The starting design was a 125-residue nanobody, modelled against a Pop8-like domain protein (a ribonuclease P/MRP subunit) from a fungus of the family Agaricaceae. All the structures here were predicted, and every change in binding was a computer's judgement of those structures, with nothing measured at the bench.

Target sequence: MYHYLRLRMFPPNKEALAVRKSISNALLQASGLSAERIFIDMLAIAGSGEECVLRVRSEDAPMVSTALISWEDGGKFSLVKESPFLPSLLAEPFLSGN

Starting nanobody, numbered sequentially rather than by an antibody scheme: QVQLQESGGGLVQAGGSLRLSCAASGRTFNIAYVGWFRKAPGKEREFVAAIDWSSGSIYYADSVKGRFAFSRDNAKNTVYLQMNSLKPEDTAVYYCVALELVPISPRFPLLIVYWGQGTQVTVSS

The nanobody sat side-on, using its framework as well as its loops. Its Tyr33, Phe47, Ala50, Tyr59 and Leu99 surrounded the target's Phe85, Leu86 and Pro87. Framework Phe37 and Trp115 covered the target's Leu95, and framework Arg45 formed a salt bridge with the target's Glu92. CDR3 ran along the target strand from Asp41 to Leu43, making backbone hydrogen bonds. Each new design was built on the best so far, the parent, and compared with it.

The first design was Y33F+V113I. In CDR1, Tyr33 had hydrogen-bonded to the target's Tyr4 and rested on Phe85, Leu86 and Pro87, while Val113 in CDR3 only brushed the target's Phe94. The pair was predicted to be beneficial, and both swaps were kept. Phe33 packed against all four of the tyrosine's partners, Ile113 grazed the target's Leu90, Phe94 and Leu95, and the binder's Leu110 gained a backbone bond to Leu43. This greasy patch may not have needed a hydroxyl, though neither swap was isolated.

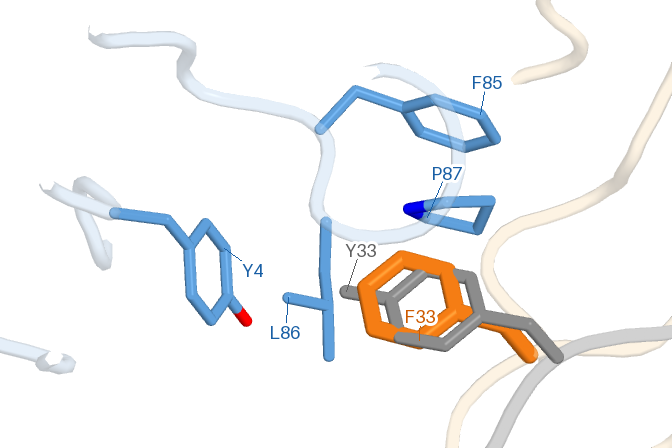
Y33F with the target's Tyr4, Phe85, Leu86 and Pro87, showing the old side chain in gray, the new in orange and the target's residues in blue. In every panel, a dashed line is a polar contact in that particular model; the text counts only contacts that most of the models share.

Next came P109A+L110F+I113T, all in CDR3. Pro109 had touched the target's Ala44, Leu110 had packed on Asp41 and Leu43 with backbone bonds to Met42 and Leu43, and Ile113 had made only glancing contacts. The prediction was deleterious. Ala109 took up a backbone bond to Met42, but Phe110 scarcely reached Leu43 and Thr113 held no steady contact. A looser grip on the strand was a plausible cause.

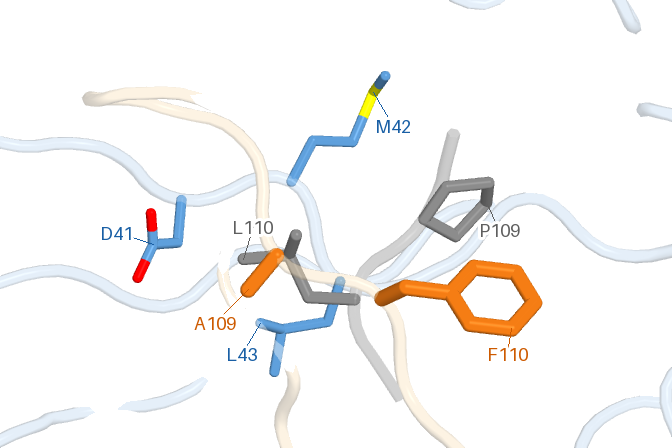
P109A and L110F by the target's Asp41, Met42 and Leu43, with the old binder laid onto the new pose.

In I51L+L99Y+F108W, the well-engaged residue was Leu99 of CDR3, which lay on the target's Leu86, Pro87 and Leu90. Ile51 had only skimmed the target's Phe85, and Phe108 its Ala16. This design was predicted to be strongly deleterious. It could not be placed reliably, leaving no contacts to explain why, although a large polar ring may have suited Leu99's hydrophobic site poorly.

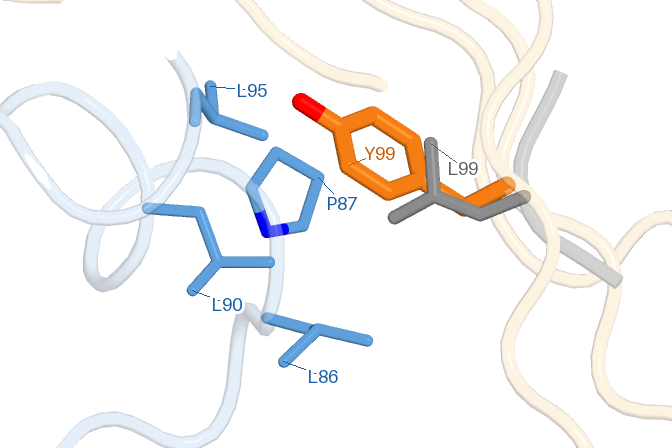
L99Y with the target's Leu86, Pro87, Leu90 and Leu95.

F33P+D52S+L111R followed. Phe33 had covered the target's Tyr4 and Phe85 through Pro87, Asp52 had grazed Phe85, and Leu111 had packed on Leu43 and Leu90 while bonding to Leu43's backbone. Again the predicted effect was strongly deleterious, with no trustworthy pose. Losing the ring or putting a charge among leucines could each have been responsible.

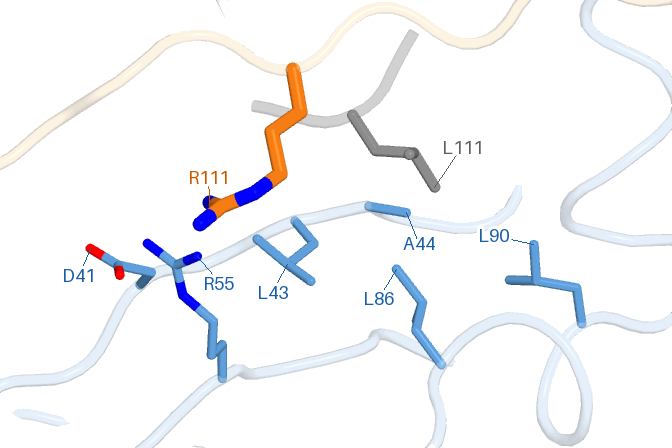
L111R near the target's Leu43, Leu86 and Leu90, with the variant laid onto the earlier design's pose.

F108V+L110G trimmed two CDR3 side chains: Phe108, which barely met the target's Ala16, and Leu110, which lay along Asp41 to Leu43. The change was predicted to be neutral, so the parent stayed. Val108 made no lasting contact, but Gly110 kept both backbone bonds, and the binder's Pro109 moved onto Leu43. The backbone at 110 apparently mattered more than its side chain.

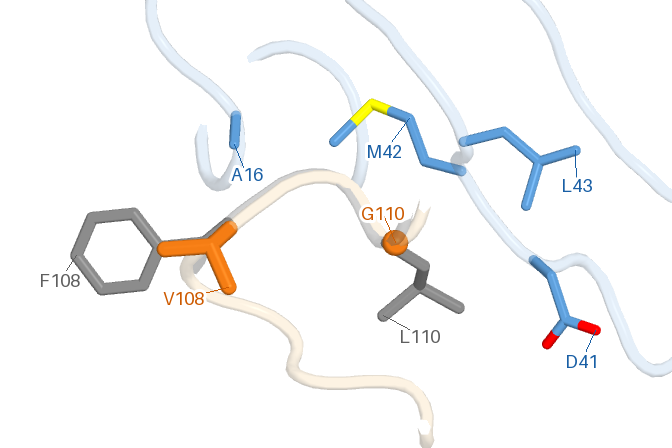
L110G and F108V with the target's Ala16, Asp41, Met42 and Leu43.

L99F+R107H+P109S replaced Leu99 on the target's Leu86, Pro87 and Leu90, Arg107 at the fringe of Ala16 and Leu17, and Pro109 on Ala44. It too came out neutral in the prediction and was set aside. His107 hydrogen-bonded to the target's Arg20 and Ser109 to Asp41, but Phe99 lost Leu86, and the binder's Leu110 lost its packing and its bond to Leu43. Gains and losses seemed to cancel.

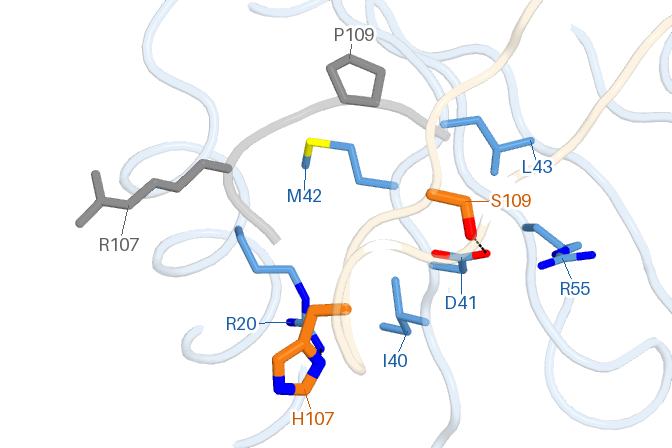
P109S and R107H by the target's Arg20, Asp41 and Met42, with the old binder laid onto the new pose.

Y59L was a single swap in CDR2, where Tyr59 had leaned on the target's Phe85. It was predicted to be beneficial and became the parent. Leu59 still packed on Phe85, now joined by the binder's Ser57, while Phe47 and Ala50 let go of that ring and Phe37 reached the target's Pro87. Leucine may have let this face settle more comfortably, but the contacts gave no clear explanation.

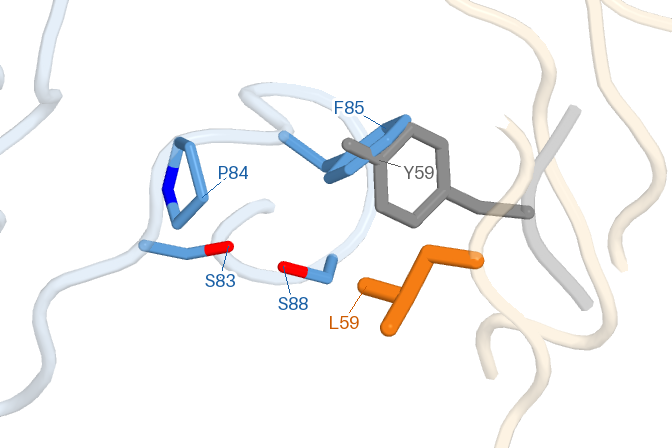
Y59L with the target's Ser83, Pro84, Phe85 and Ser88.

Then came F33M+I58F+L111Y. Phe33 had held its usual patch, Ile58 had brushed the target's Phe85, and Leu111 had rested on Leu86 in this parent. The combination was predicted to be severely deleterious. With no dependable model of the complex, I could only suspect the lost ring at 33 or the added bulk at 111.

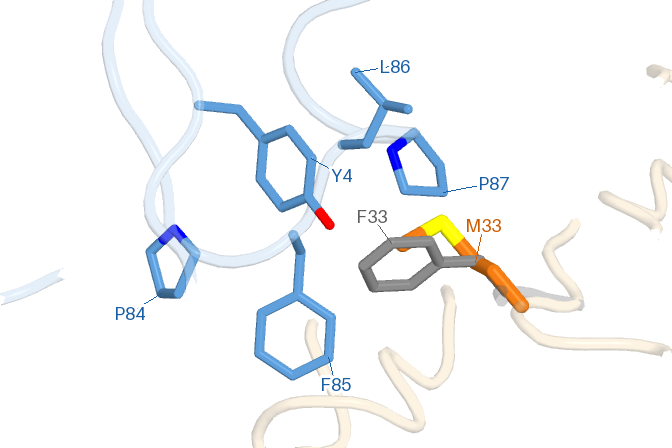
F33M near the target's Tyr4, Phe85, Leu86 and Pro87, with the variant laid onto the earlier design's pose.

F33N+L101I+F108H altered Phe33 on that same patch, Leu101 on the target's Leu43, and Phe108, which now spread over Ala16, Leu17, Arg20 and Met42. A large deleterious effect was predicted. Asn33 retained only Pro87, Ile101 merely grazed the target's Arg55, and His108 kept only Arg20. The salt bridge to Glu92 also disappeared. Hydrophobic cover had shrunk at all three sites, which probably accounted for the drop.

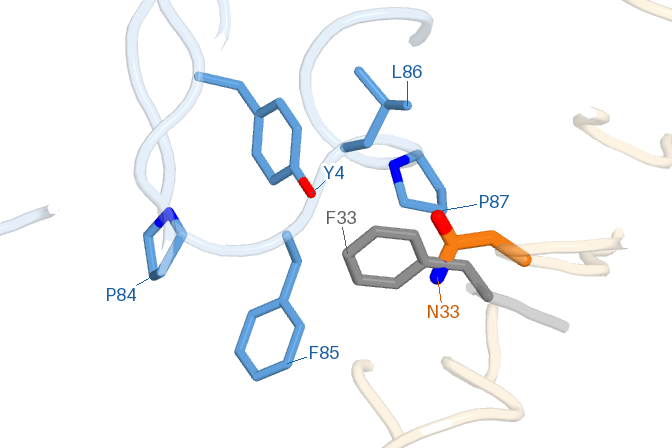
F33N with the target's Tyr4, Phe85, Leu86 and Pro87.

L59F+L111Y put rings in place of Leu59, on the target's Phe85, and Leu111, on its Leu86. The model predicted this to be strongly deleterious. Yet Phe59 touched Phe85 and Ser88, and Tyr111 touched Leu43, Ala44 and Leu90, so there was no shortage of contact. The binder's Leu99 did lose Pro87, perhaps through crowding. Both designs with Tyr111 had fared badly, which made it a suspect without isolating it.

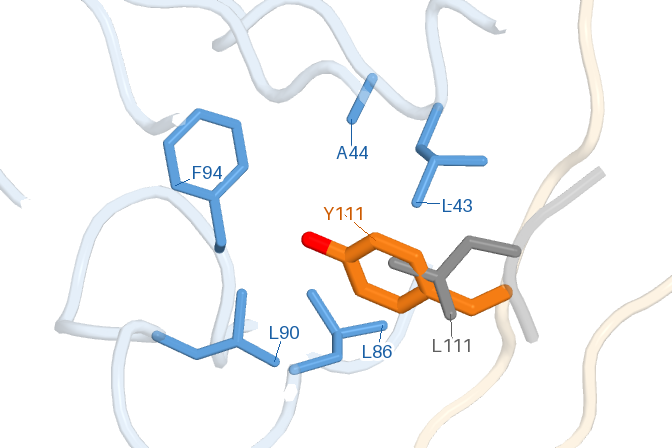
L111Y with the target's Leu43, Ala44, Leu86 and Leu90.

L59H changed only the leucine against the target's Phe85. This swap was predicted to be neutral, and leucine stayed. His59 packed on the same ring, and the binder's Phe47 and Ala50 returned to it as Ser57 withdrew. The position evidently could accommodate some polarity.

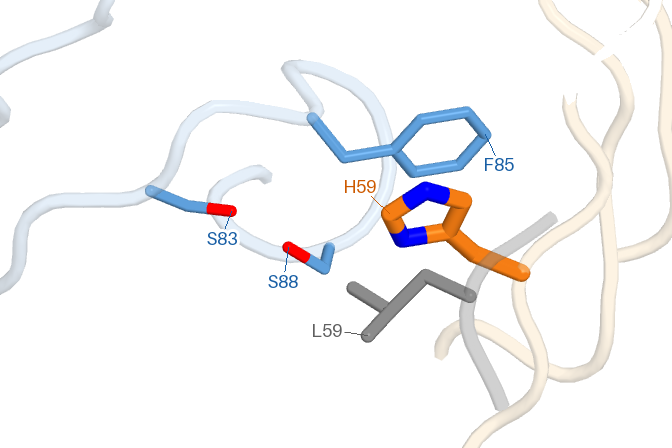
L59H with the target's Ser83, Phe85 and Ser88.

F33W enlarged the ring lying on the target's Tyr4, Phe85, Leu86 and Pro87. On its own, it was predicted to be deleterious. Trp33 kept all four partners, but the binder's Leu111 came off Leu86. The indole may have been too big to share that surface with its neighbours.

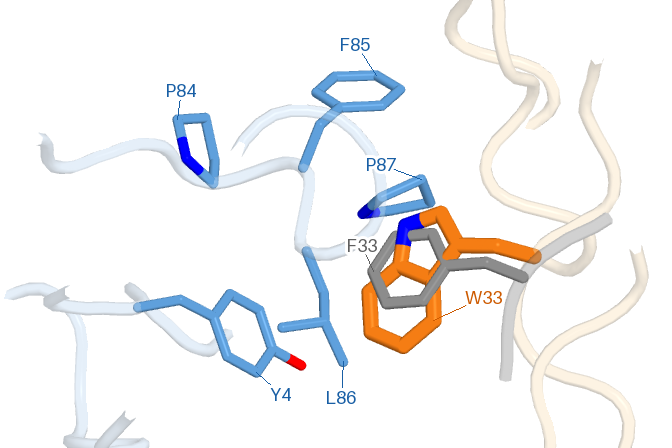
F33W with the target's Tyr4, Phe85, Leu86 and Pro87.

F33Y+L99F+F108R exchanged Phe33 on its patch, Leu99 on the target's Leu86 and Pro87, and Phe108 on Ala16, Leu17, Arg20 and Met42. The predicted result was deleterious. Tyr33 regained its hydrogen bond to Tyr4, but Phe99 again missed Leu86, and Arg108 hardly touched Arg20 or Met42. Trading a packed ring for a positive charge near the target's arginine was a likely cost.

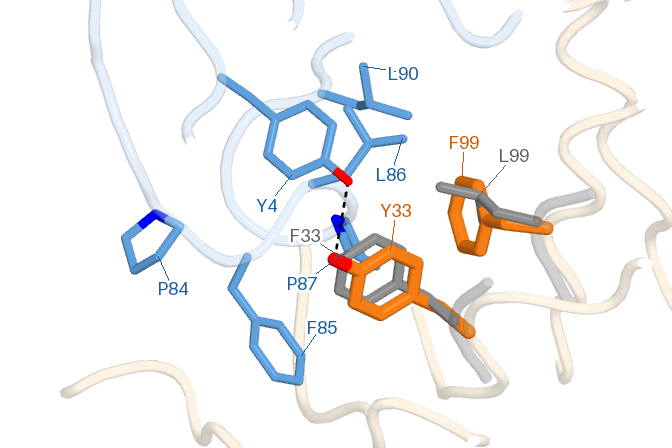
F33Y and L99F with the target's Tyr4, Phe85, Leu86, Pro87 and Leu90.

R107K+F108N+P109H rewrote three consecutive CDR3 residues. Arg107 had bonded to the backbone of the target's Met42 and pressed against the like-charged Arg20, Phe108 had covered Arg20 and its neighbours, and Pro109 had packed on Asp41 and Leu43. Together the swaps were predicted to be beneficial, and all three were carried forward. Lys107 only brushed the target's Phe39 and Asp41, Asn108 hydrogen-bonded to Arg20, and His109 bonded to Asp41 and Arg55. The binder's Leu111 also recovered its backbone bond to Leu43. The loop had probably traded charge repulsion for suitable polar partners, though the credit belonged to the set.

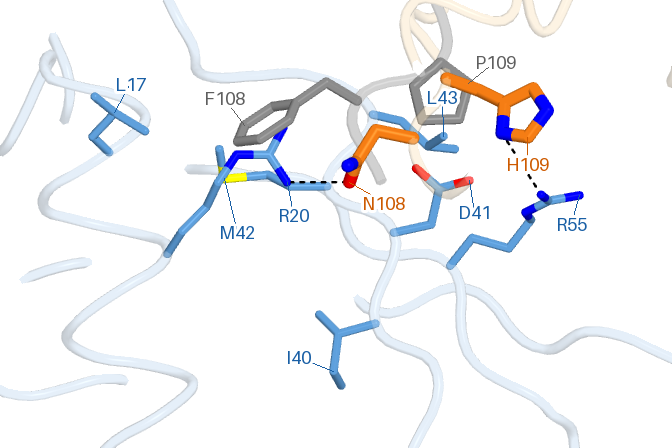
P109H and F108N with the target's Arg20, Asp41 and Arg55.

H109L+L110V replaced the histidine bonded to the target's Asp41 and Arg55, along with a leucine now barely touching Leu43. This was predicted to be deleterious. Leu109 packed on Asp41 and Leu43 without hydrogen bonding, and Val110 had no stable contact. Since Leu110 had touched so little, the lost polar bonds were the likelier reason.

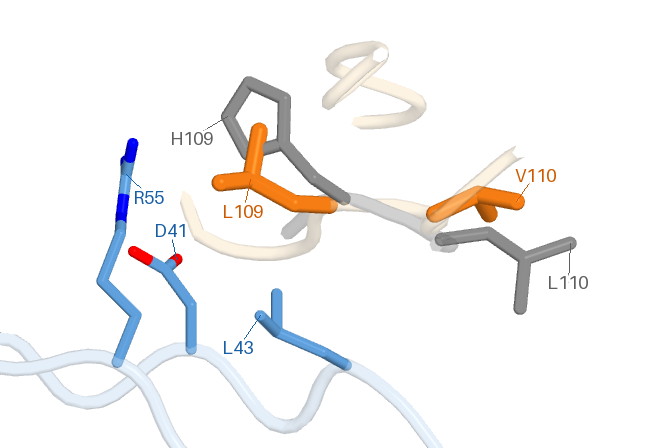
H109L and L110V with the target's Asp41, Leu43 and Arg55.

In L101S+L110I, Leu101 had been lying across the target's Leu43 and Arg55, and Leu110 had skimmed Leu43. The pair was predicted to be heavily deleterious. Ile110 behaved much like leucine. Ser101 hydrogen-bonded to Arg55 but left Leu43, and the binder's Leu111 stopped packing there too. A hydrogen bond seemed poor compensation for uncovering that hydrophobic side chain.

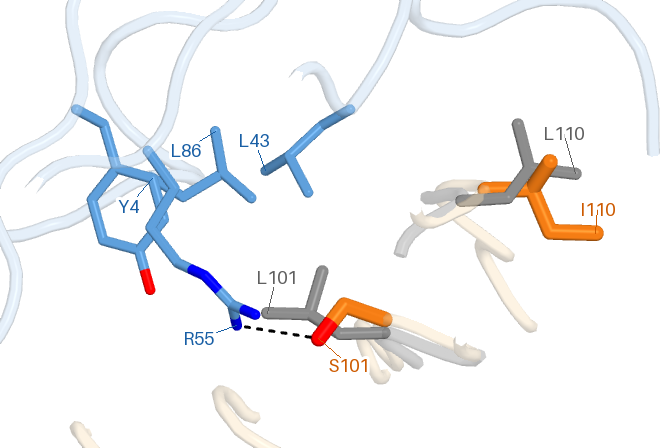
L101S and L110I with the target's Tyr4, Leu43, Arg55 and Leu86.

F33G removed the side chain that covered the target's Tyr4, Phe85, Leu86 and Pro87. Alone, it was predicted to be strongly deleterious. Gly33 barely reached Pro87, and farther away the binder's Arg45 lost its Glu92 salt bridge and its packing on Leu95. The ring appeared to help seat the whole face.

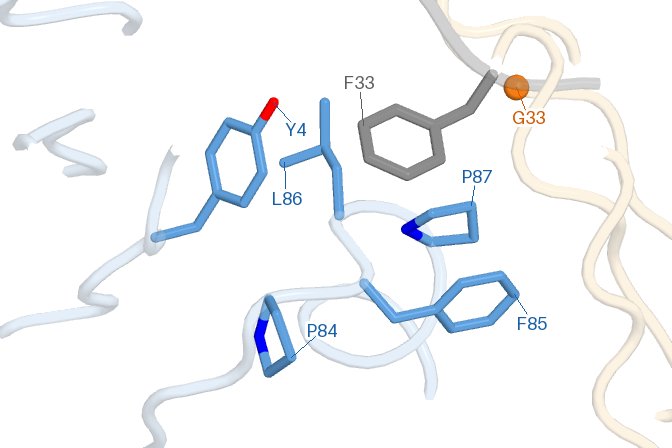
F33G with the target's Tyr4, Phe85, Leu86 and Pro87.

The best design overall therefore carried Y33F+Y59L+R107K+F108N+P109H+V113I. Its interface was modelled with confidence, and it was predicted to bind far better than the start.

Final nanobody: QVQLQESGGGLVQAGGSLRLSCAASGRTFNIAFVGWFRKAPGKEREFVAAIDWSSGSILYADSVKGRFAFSRDNAKNTVYLQMNSLKPEDTAVYYCVALELVPISPKNHLLIIYWGQGTQVTVSS

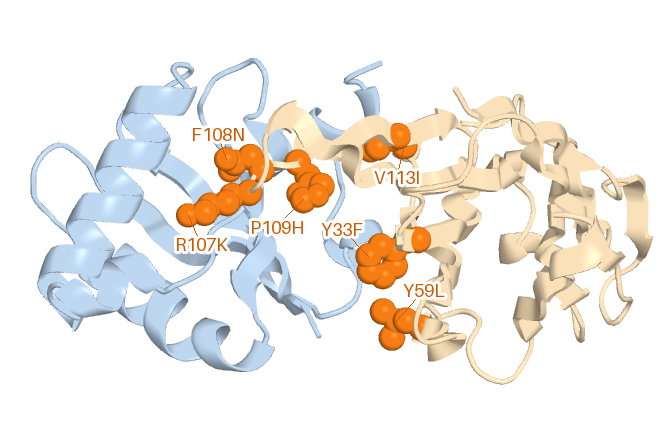
The whole final complex, with the target in pale blue, the binder in pale orange and the side chains that differ from the start as orange spheres.

What the predictions favored for this target was a closely fitted hydrophobic core with a polar rim. The core wanted phenylalanine at binder position 33, over the target's Tyr4 and Phe85 through Pro87, with leucines at 99, 101 and 111 covering the target's Leu43, Leu86, Pro87 and Leu90. Leucine or histidine at 59 served against Phe85. Framework Phe37, Arg45 and Trp115, never varied, held the target's Leu95, with Arg45 also bridging to Glu92.

At the rim, the predictions favored CDR3 backbone bonds to the target's strand, plus hydrogen-bonding side chains such as Asn108 and His109 facing its Arg20, Asp41 and Arg55. They argued against removing or enlarging the ring at 33. Less certainly, because those swaps came in groups, they also argued against a bulky or charged residue at 111, a small polar one at 101, and arginine beside the target's Arg20.